Biochemist: This site mixes exposed hydrophobic patches with acidic side chains and backbone that needs hydrogen-bond partners. How does a 70-residue minibinder satisfy them together? The target is a YwqK family antitoxin from Vitreoscilla, or possibly one domain of it.

Target: MKMWMVAACVALGLAACGTSGGGLRNDAYKQITEKKEEVVAHFNVEGALAANKVATGFYRKLLGKTADGGFVVQDFYSRNDVKQSDPFIISNESGLKAFTNQYTQGELFLYYANGAKLEHSVYEKGLLVSTSTAYYPSGTVFQTNQFENGKLNGRSQFYHPDGKLAANLEYVDGVLVNAEGWSSDGQSVSATNINTLLQQLQGYDDANMQELRRLAQ

Starting binder: MRIRDATILSSEESDGRLYARVRLELEDGSTREAPAALHRLSRRDANGVYRLIVMDDNLAPVAVQAAAPR

This is the structural model for those sequences.
Amino acid sequence: MKMWMVAACVALGLAACGTSGGGLRNDAYKQITEKKEEVVAHFNVEGALAANKVATGFYRKLLGKTADGGFVVQDFYSRNDVKQSDPFIISNESGLKAFTNQYTQGELFLYYANGAKLEHSVYEKGLLVSTSTAYYPSGTVFQTNQFENGKLNGRSQFYHPDGKLAANLEYVDGVLVNAEGWSSDGQSVSATNINTLLQQLQGYDDANMQELRRLAQ
Amino acid sequence: MRIRDATILSSEESDGRLYARVRLELEDGSTREAPAALHRLSRRDANGVYRLIVMDDNLAPVAVQAAAPR
């Protein structure tokens, strides 16, 4: 298993406070000062760099450069050319041929191959900041997390597939300091059963990732 | 006792789920090892970070963030 690292800085994703809730035009595209469109990378289904198109994988288009030397890219599913992401910024050339967020700057919107939202996240110099949201393939919210400087800080919430709240977790500097949960029938979960509930929530995410791969085939 | 930090020592996938052996650093400076489940905090990221759900009966069920090891 590969090690994953994250680093910090100021996010353009603060503009995500904003604007239209349903219509999406990614601010990264508007930051292009030098247009250049070309496919710059292919990835297999696991995200490893490939020499050529992989039918069950992804490819990356470079769309242009920003005034401060960033690279605006967009990722697509290879099978059907449906977007995997909205346009986003990679701040360092080393990130163009890597399927990582180490150099991601600003908002990142990801999609399942059927077009449903997968995840919305915000990065400052490759570190998660602000609020991220992950979704079930059905389009309902699975999970929200609050980040500061790449670490969980504040509330994380999980939802059952039917949309009912499953857990409220509270973090300080990456460490859980409070947890409460509810089974899908709405009953409060005792402290001794919280671990079992969290394992069930892991199961939902694993099923979502299996569906992600199935849809991309 | 509160966990101050965690390091993923190893990981494996079993029955479609990710698990890890982790080293925990506690507030008093002591360390211990425990099994943990891994829950994704980012998707489609080869260098992702994880929520660790520590499985130790002497600690509260604890989800702590750690970077994946090399």

Structural biologist: Every structure and outcome here is predicted by a model, and none is measured. Residue numbers above 70 belong to the target, and lower ones to the binder unless I say otherwise.

Biochemist: The first step changes R to M at position 17 and L to M at position 41. What happens?

Structural biologist: R17 hydrogen-bonds to the Q199 backbone and touches Q202; L41 rests on F147 and L152. The variant ranks lower than the start, which remains the working design. M41 keeps both partners, but M17 loses the hydrogen bond, a possible cost.

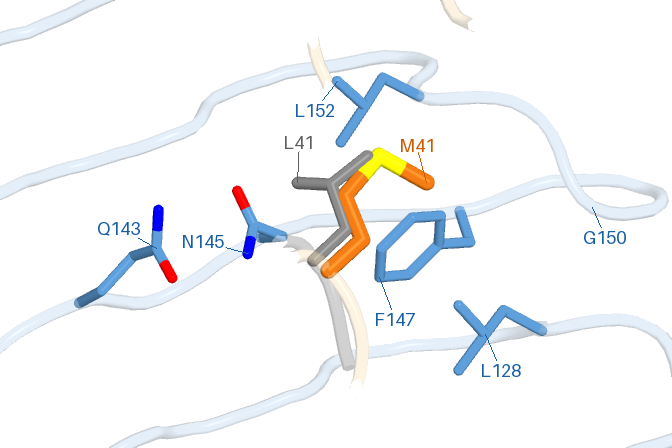
L to M at position 41 near target F147 and L152, with the old side chain gray, the new orange and target residues blue. These views use one predicted model apiece and draw its polar contacts as dashes; the text follows the consensus of the predictions, so the two can differ.

Biochemist: What about R to F at position 43 and N to S at position 47?

Structural biologist: In this binder loop, R43 forms salt bridges with E119 and D205, and N47 touches T100. The pair ranks higher and is carried forward. The pose shifts, S47 hydrogen-bonds to T100, and F43 settles among target F58, F99, L110, L118, M209 and L212. That hydrophobic pocket probably suits a ring, though either mutation may contribute.

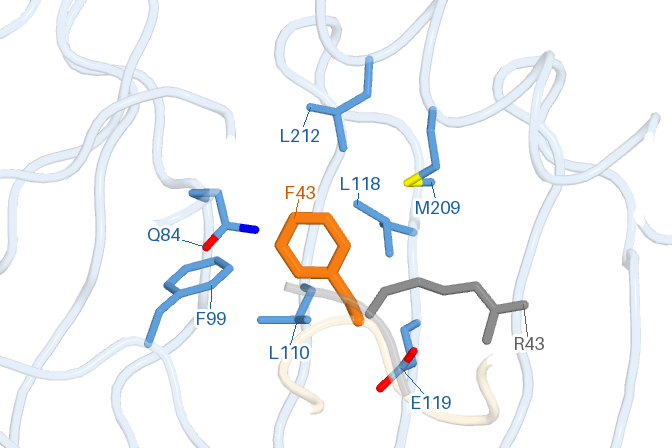
R to F at position 43, with target F99, L110, L118 and M209.

Biochemist: And A to R at position 37 with A to S at position 63?

Structural biologist: Both sit on strands. A37 has no steady partner; A63 touches L152 and pairs backbones with G174. Binding is predicted to be weaker. R37 gains a salt bridge to D206, but S63 trades alanine's contacts for Y171, and the lost pairing may outweigh the gain.

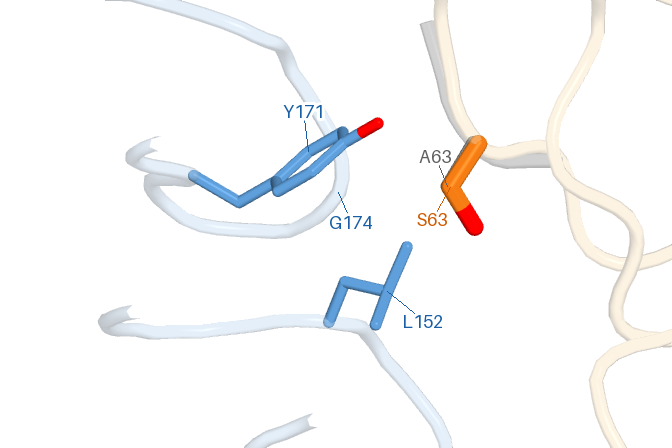
A to S at position 63, with target L152, Y171 and G174.

Biochemist: S to A at position 47 and I to Y at position 53?

Structural biologist: S47 bonds to T100, while I53 lies against N195 and L198. This ranks lower. Alanine has no hydroxyl to offer T100, and Y53 keeps only L198, so either loss could matter.

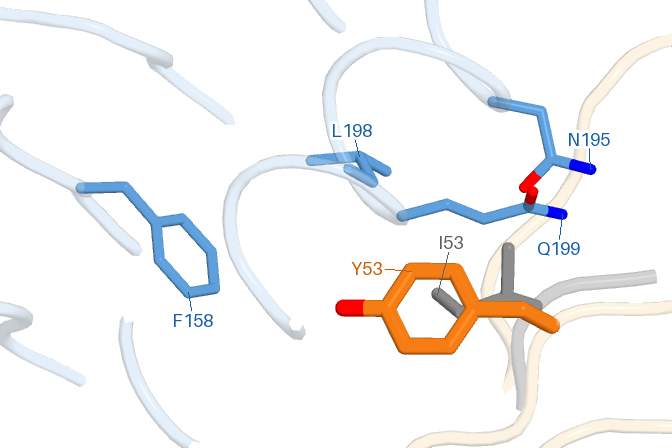
I to Y at position 53, with target N195 and L198.

Biochemist: How do R to Y at position 2 and I to L at position 3 fare?

Structural biologist: R2 hydrogen-bonds to the V177 backbone, and I3 grazes V175. The working design again ranks higher. Y2 only brushes the target and L3 has no steady contact, suggesting that a useful bond goes unreplaced.

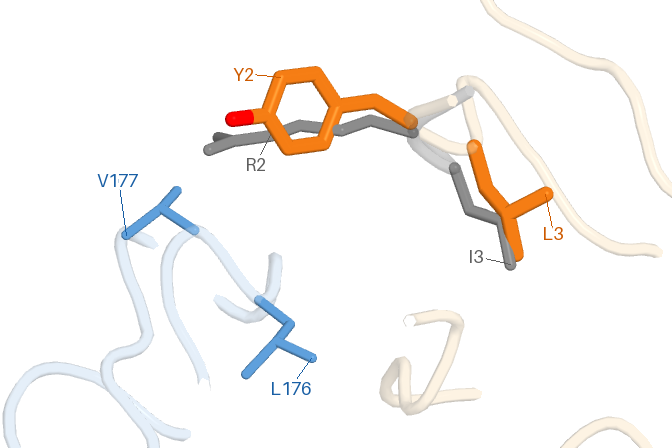
R to Y at position 2 and I to L at position 3, with target L176 and V177.

Biochemist: I to V at position 3, with A to K at position 63?

Structural biologist: I3 skims V175, and A63 holds L152 and G174. Predicted binding weakens. V3 behaves like isoleucine, while K63 pairs backbones with L176 instead and reaches L198. These contacts don't clearly explain the drop.

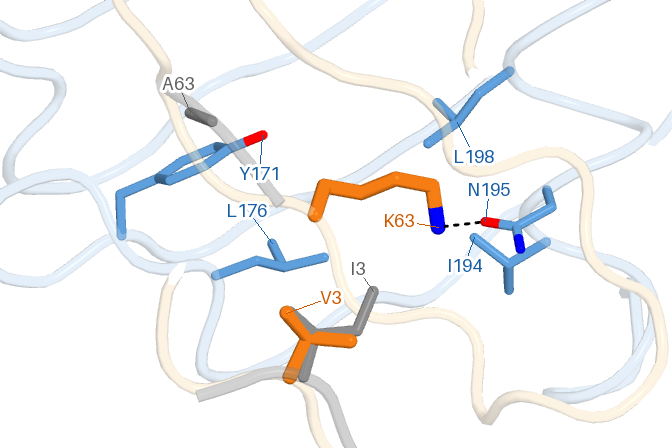
A to K at position 63 and I to V at position 3 near target L176 and L198, with the old binder laid onto the new pose.

Biochemist: Next come R to N at position 44, R to Q at position 51 and A to Q at position 63.

Structural biologist: Although near the target's positive R60, R44 forms a salt bridge with D75 and bonds to Q84. R51 hydrogen-bonds to Q143, N145, S156 and Y171, and A63 pairs with G174. The variant ranks lower. N44 loses D75 and Q84, Q51 loses N145 and S156, and Q63 bonds to Y171 instead of G174. The shorter amides at 44 and 51 probably lack arginine's reach.

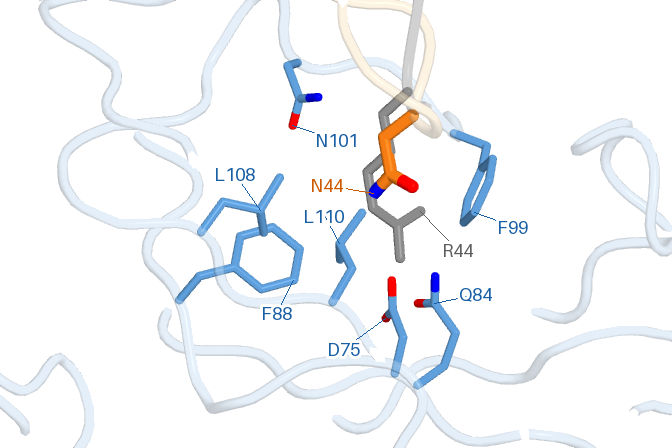
R to N at position 44, with target D75, Q84 and F99.

Biochemist: What of R to Q at position 44 and A to I at position 60?

Structural biologist: R44 engages D75 and Q84; A60 only brushes L176 and N195. This is predicted to bind more weakly. I60 finds no steady partner, and Q44 keeps just F99 and L110, which points to the lost polar contacts.

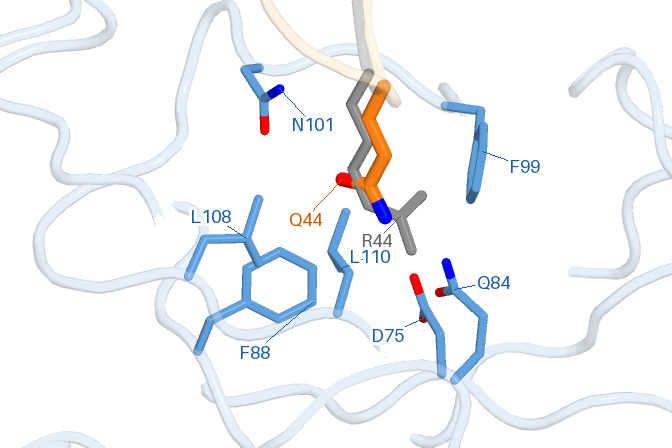
R to Q at position 44, with target D75, Q84 and L110.

Biochemist: And R to Q at position 44 with R to Y at position 51?

Structural biologist: Those arginines hold D75 and the polar patch around Q143, respectively. The variant ranks far lower. It has no reliable predicted placement, so new contacts can't be read, but removing both anchors may be too much.

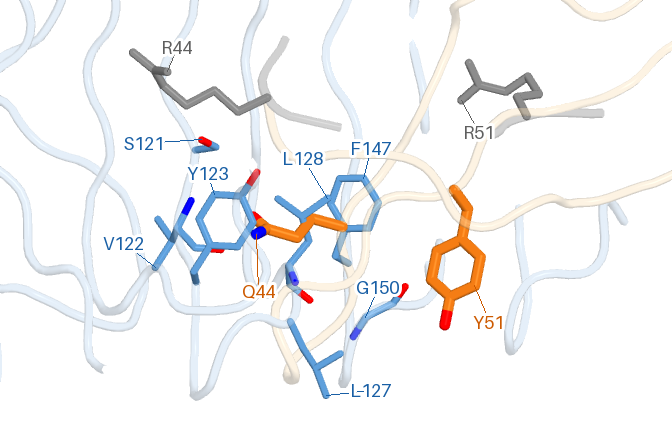
R to Q at position 44 and R to Y at position 51, laid onto the earlier pose, with target Y123, L128 and F147.

Biochemist: R to E at position 40 and L to I at position 41?

Structural biologist: R40 forms a salt bridge with D205 and touches M209; L41 covers F147 and L152. The result ranks lower. I41 keeps both partners, but E40 hardly reaches D205, plausibly because the carboxylates repel.

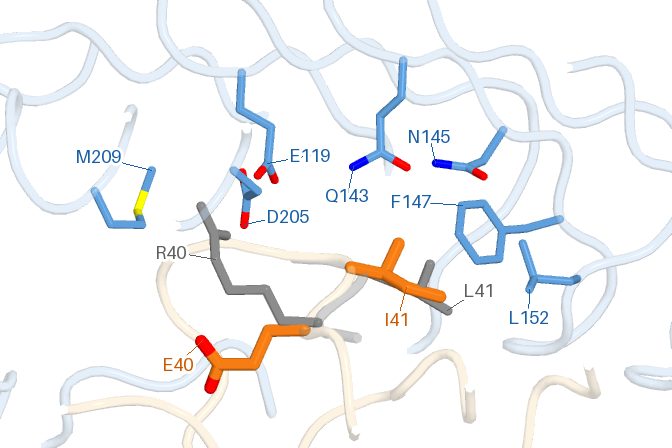
R to E at position 40 and L to I at position 41, with target F147, L152 and D205.

Biochemist: What about A to R at position 37, P to L at position 61 and A to S at position 63?

Structural biologist: A37 lacks a partner, P61 touches L176 and L198, and A63 pairs with G174. This ranks far higher and becomes the working design. R37 bridges to D206, L61 lies along L176, V177 and N178, and S63 bonds to Y171 while pairing backbones with L176. The other two mutations ranked lower without L61, so leucine makes the difference in this combination. Replacing rigid proline may let the adjoining strand align with the target's.

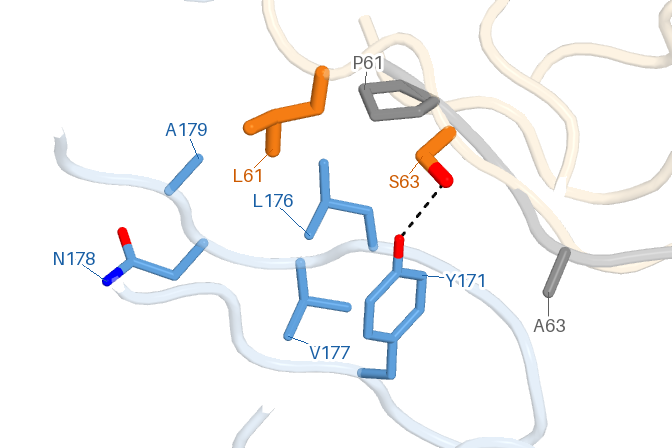
P to L at position 61 and A to S at position 63 near target Y171, L176 and V177, with the old binder laid onto the new pose.

Biochemist: Then F to Y at position 43 and R to K at position 51?

Structural biologist: F43 occupies the hydrophobic pocket, and R51 bonds to Q143, N145, S156 and Y171. Predicted binding tightens, and both mutations stay. Y43 keeps the pocket and adds a backbone bond to N101; K51 bonds to Q143 and Q202. The backbones of L59 and A60 also gain bonds to N195, so the benefit may be a better overall fit.

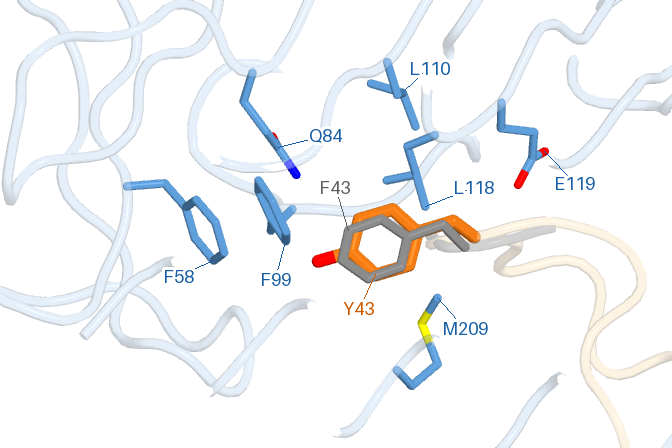
F to Y at position 43, with target F99, L110, L118 and E119.

Biochemist: R to K at position 37, L to M at position 41 and D to N at position 45?

Structural biologist: R37 bridges to D206, L41 touches L128, F147 and L152, and D45 grazes N101. This step ranks lower. K37 keeps the bridge and N45 stays peripheral, but M41 loses L128. Branched leucine may fill that patch better.

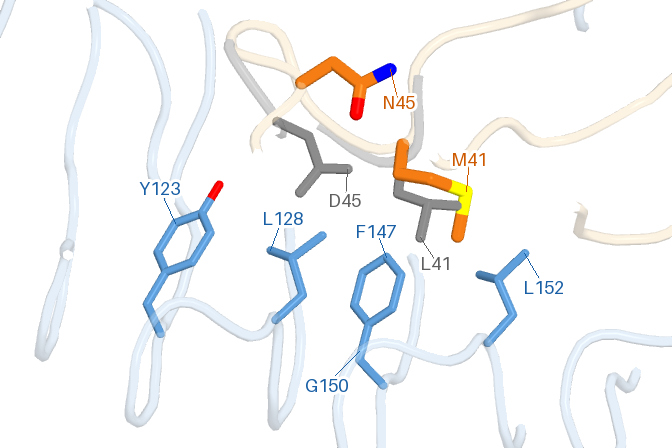
L to M at position 41 and D to N at position 45, with target L128, F147 and L152.

Biochemist: How about R to N at position 44 and Q to S at position 65?

Structural biologist: R44 holds D75 and Q84, while Q65 bonds to the backbones of G150, L152 and G174. Binding is predicted to be far weaker. The pose shifts, N44 loses both those partners, and S65 scarcely reaches the target. Both replacements seem too short.

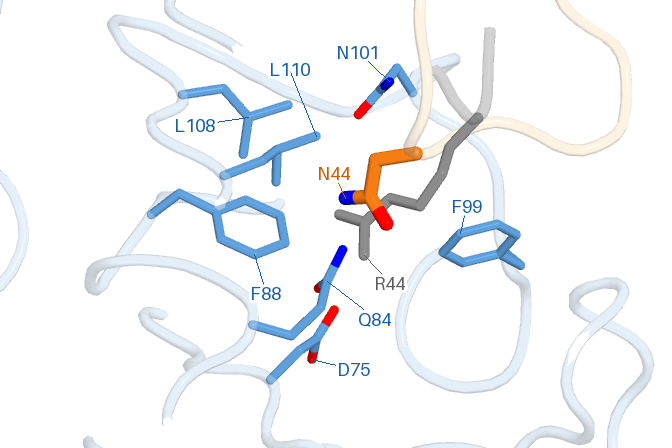
R to N at position 44, with target D75, Q84 and N101.

Biochemist: Y to F at position 43, K to L at position 51 and L to F at position 59?

Structural biologist: Y43 fills the pocket, K51 bonds to Q143 and Q202, and L59's backbone bonds to N195. The variant ranks far lower. In a shifted pose, F43 keeps the pocket without the N101 bond, L51 rests on F158 and Y171, and F59 only skims N195. Hydrophobic contact apparently doesn't repay the lost hydrogen bonds.

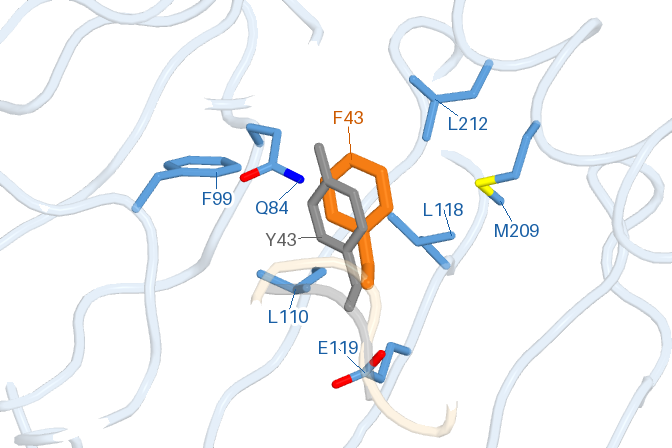
Y to F at position 43, with target F99, L118 and L212.

Biochemist: And S to D at position 42, S to E at position 63 and Q to Y at position 65?

Structural biologist: S42 bonds to Y123, S63 to Y171, and Q65 to backbone at G150 and L152. This ranks far lower, with no trustworthy pose. Larger or charged groups may not fit these polar sites, but I can't single one out.

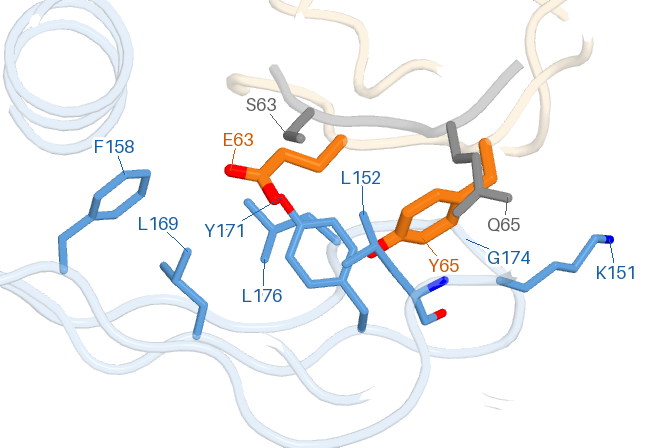
S to E at position 63 and Q to Y at position 65, laid onto the earlier pose, with target K151, L152 and Y171.

Biochemist: I to V at position 3, L to M at position 41 and S to G at position 63?

Structural biologist: I3 grazes V175, L41 covers L128, F147 and L152, and S63 engages Y171 and L176. Much weaker binding is predicted. V3 changes little, M41 again loses L128, and G63 keeps only its backbone pairing. K51's hydrogen bonds also disappear. Flexible glycine may loosen the strand, though its effect isn't isolated.

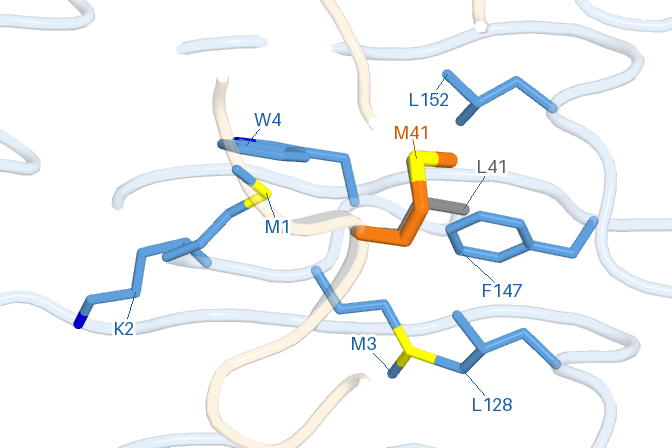
L to M at position 41, with target L128, F147 and L152.

Biochemist: What about K to R at position 51 and S to A at position 63?

Structural biologist: K51 bonds to Q143 and Q202, and S63 to Y171 and L176. Restoring the original residues ranks far lower. R51 recovers its broad network, but A63 loses both the Y171 bond and the backbone pairing. Seating that strand may matter more than arginine's extra bonds.

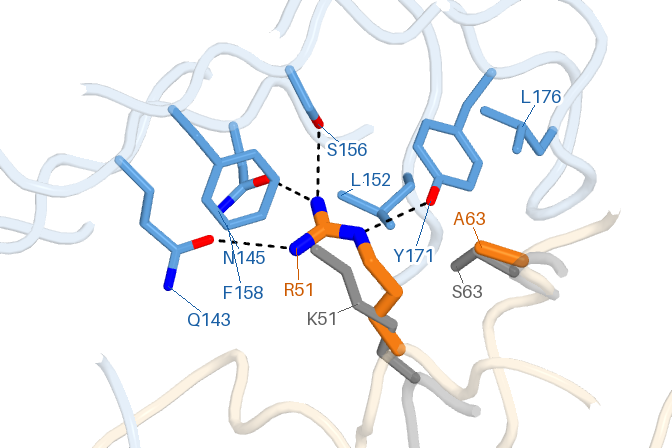
K to R at position 51 and S to A at position 63, with target Q143, Y171 and L176.

Biochemist: Which design comes out best overall?

Structural biologist: The working design from step twelve, which ranks far higher than the start. It carries R37, Y43, S47, K51, L61 and S63.

Final binder: MRIRDATILSSEESDGRLYARVRLELEDGSTREAPARLHRLSYRDASGVYKLIVMDDNLALVSVQAAAPR

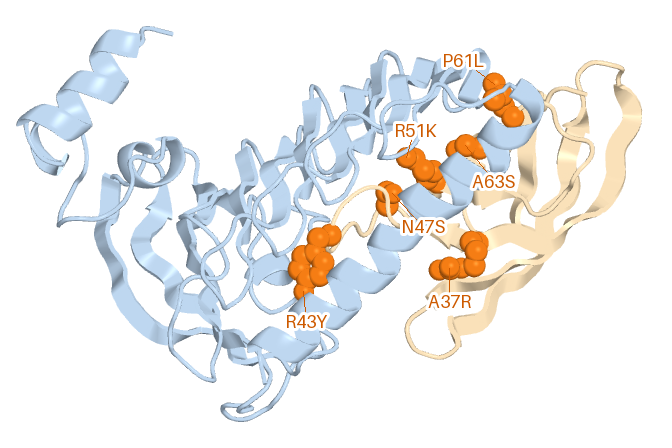
The final complex, with the target pale blue, the binder pale orange and side chains that differ from the start as orange spheres.

Biochemist: So what does this target want from a binder?

Structural biologist: The mutations come in groups, so individual preferences are inferences. In the binder's loop, the predictions favor an aromatic ring at 43 for the pocket around F99 and L118, leucine at 41 against L128, F147 and L152, and arginine at 44 to reach D75 and Q84.

Along the target strand carrying L176, they favor leucine at 61 together with serine at 63, which bonds to Y171, and glutamine at 65 to reach the G150 and L152 backbones. Lysine at 51 suits the polar patch when paired with tyrosine at 43, and a positive charge at 37 complements D206, although that bridge doesn't guarantee a gain.

They disfavor combinations that put neutral amides at 44, leucine or tyrosine at 51, methionine at 41 or an acid facing D205, and those that replace S63 or Q65 once L61 is in place.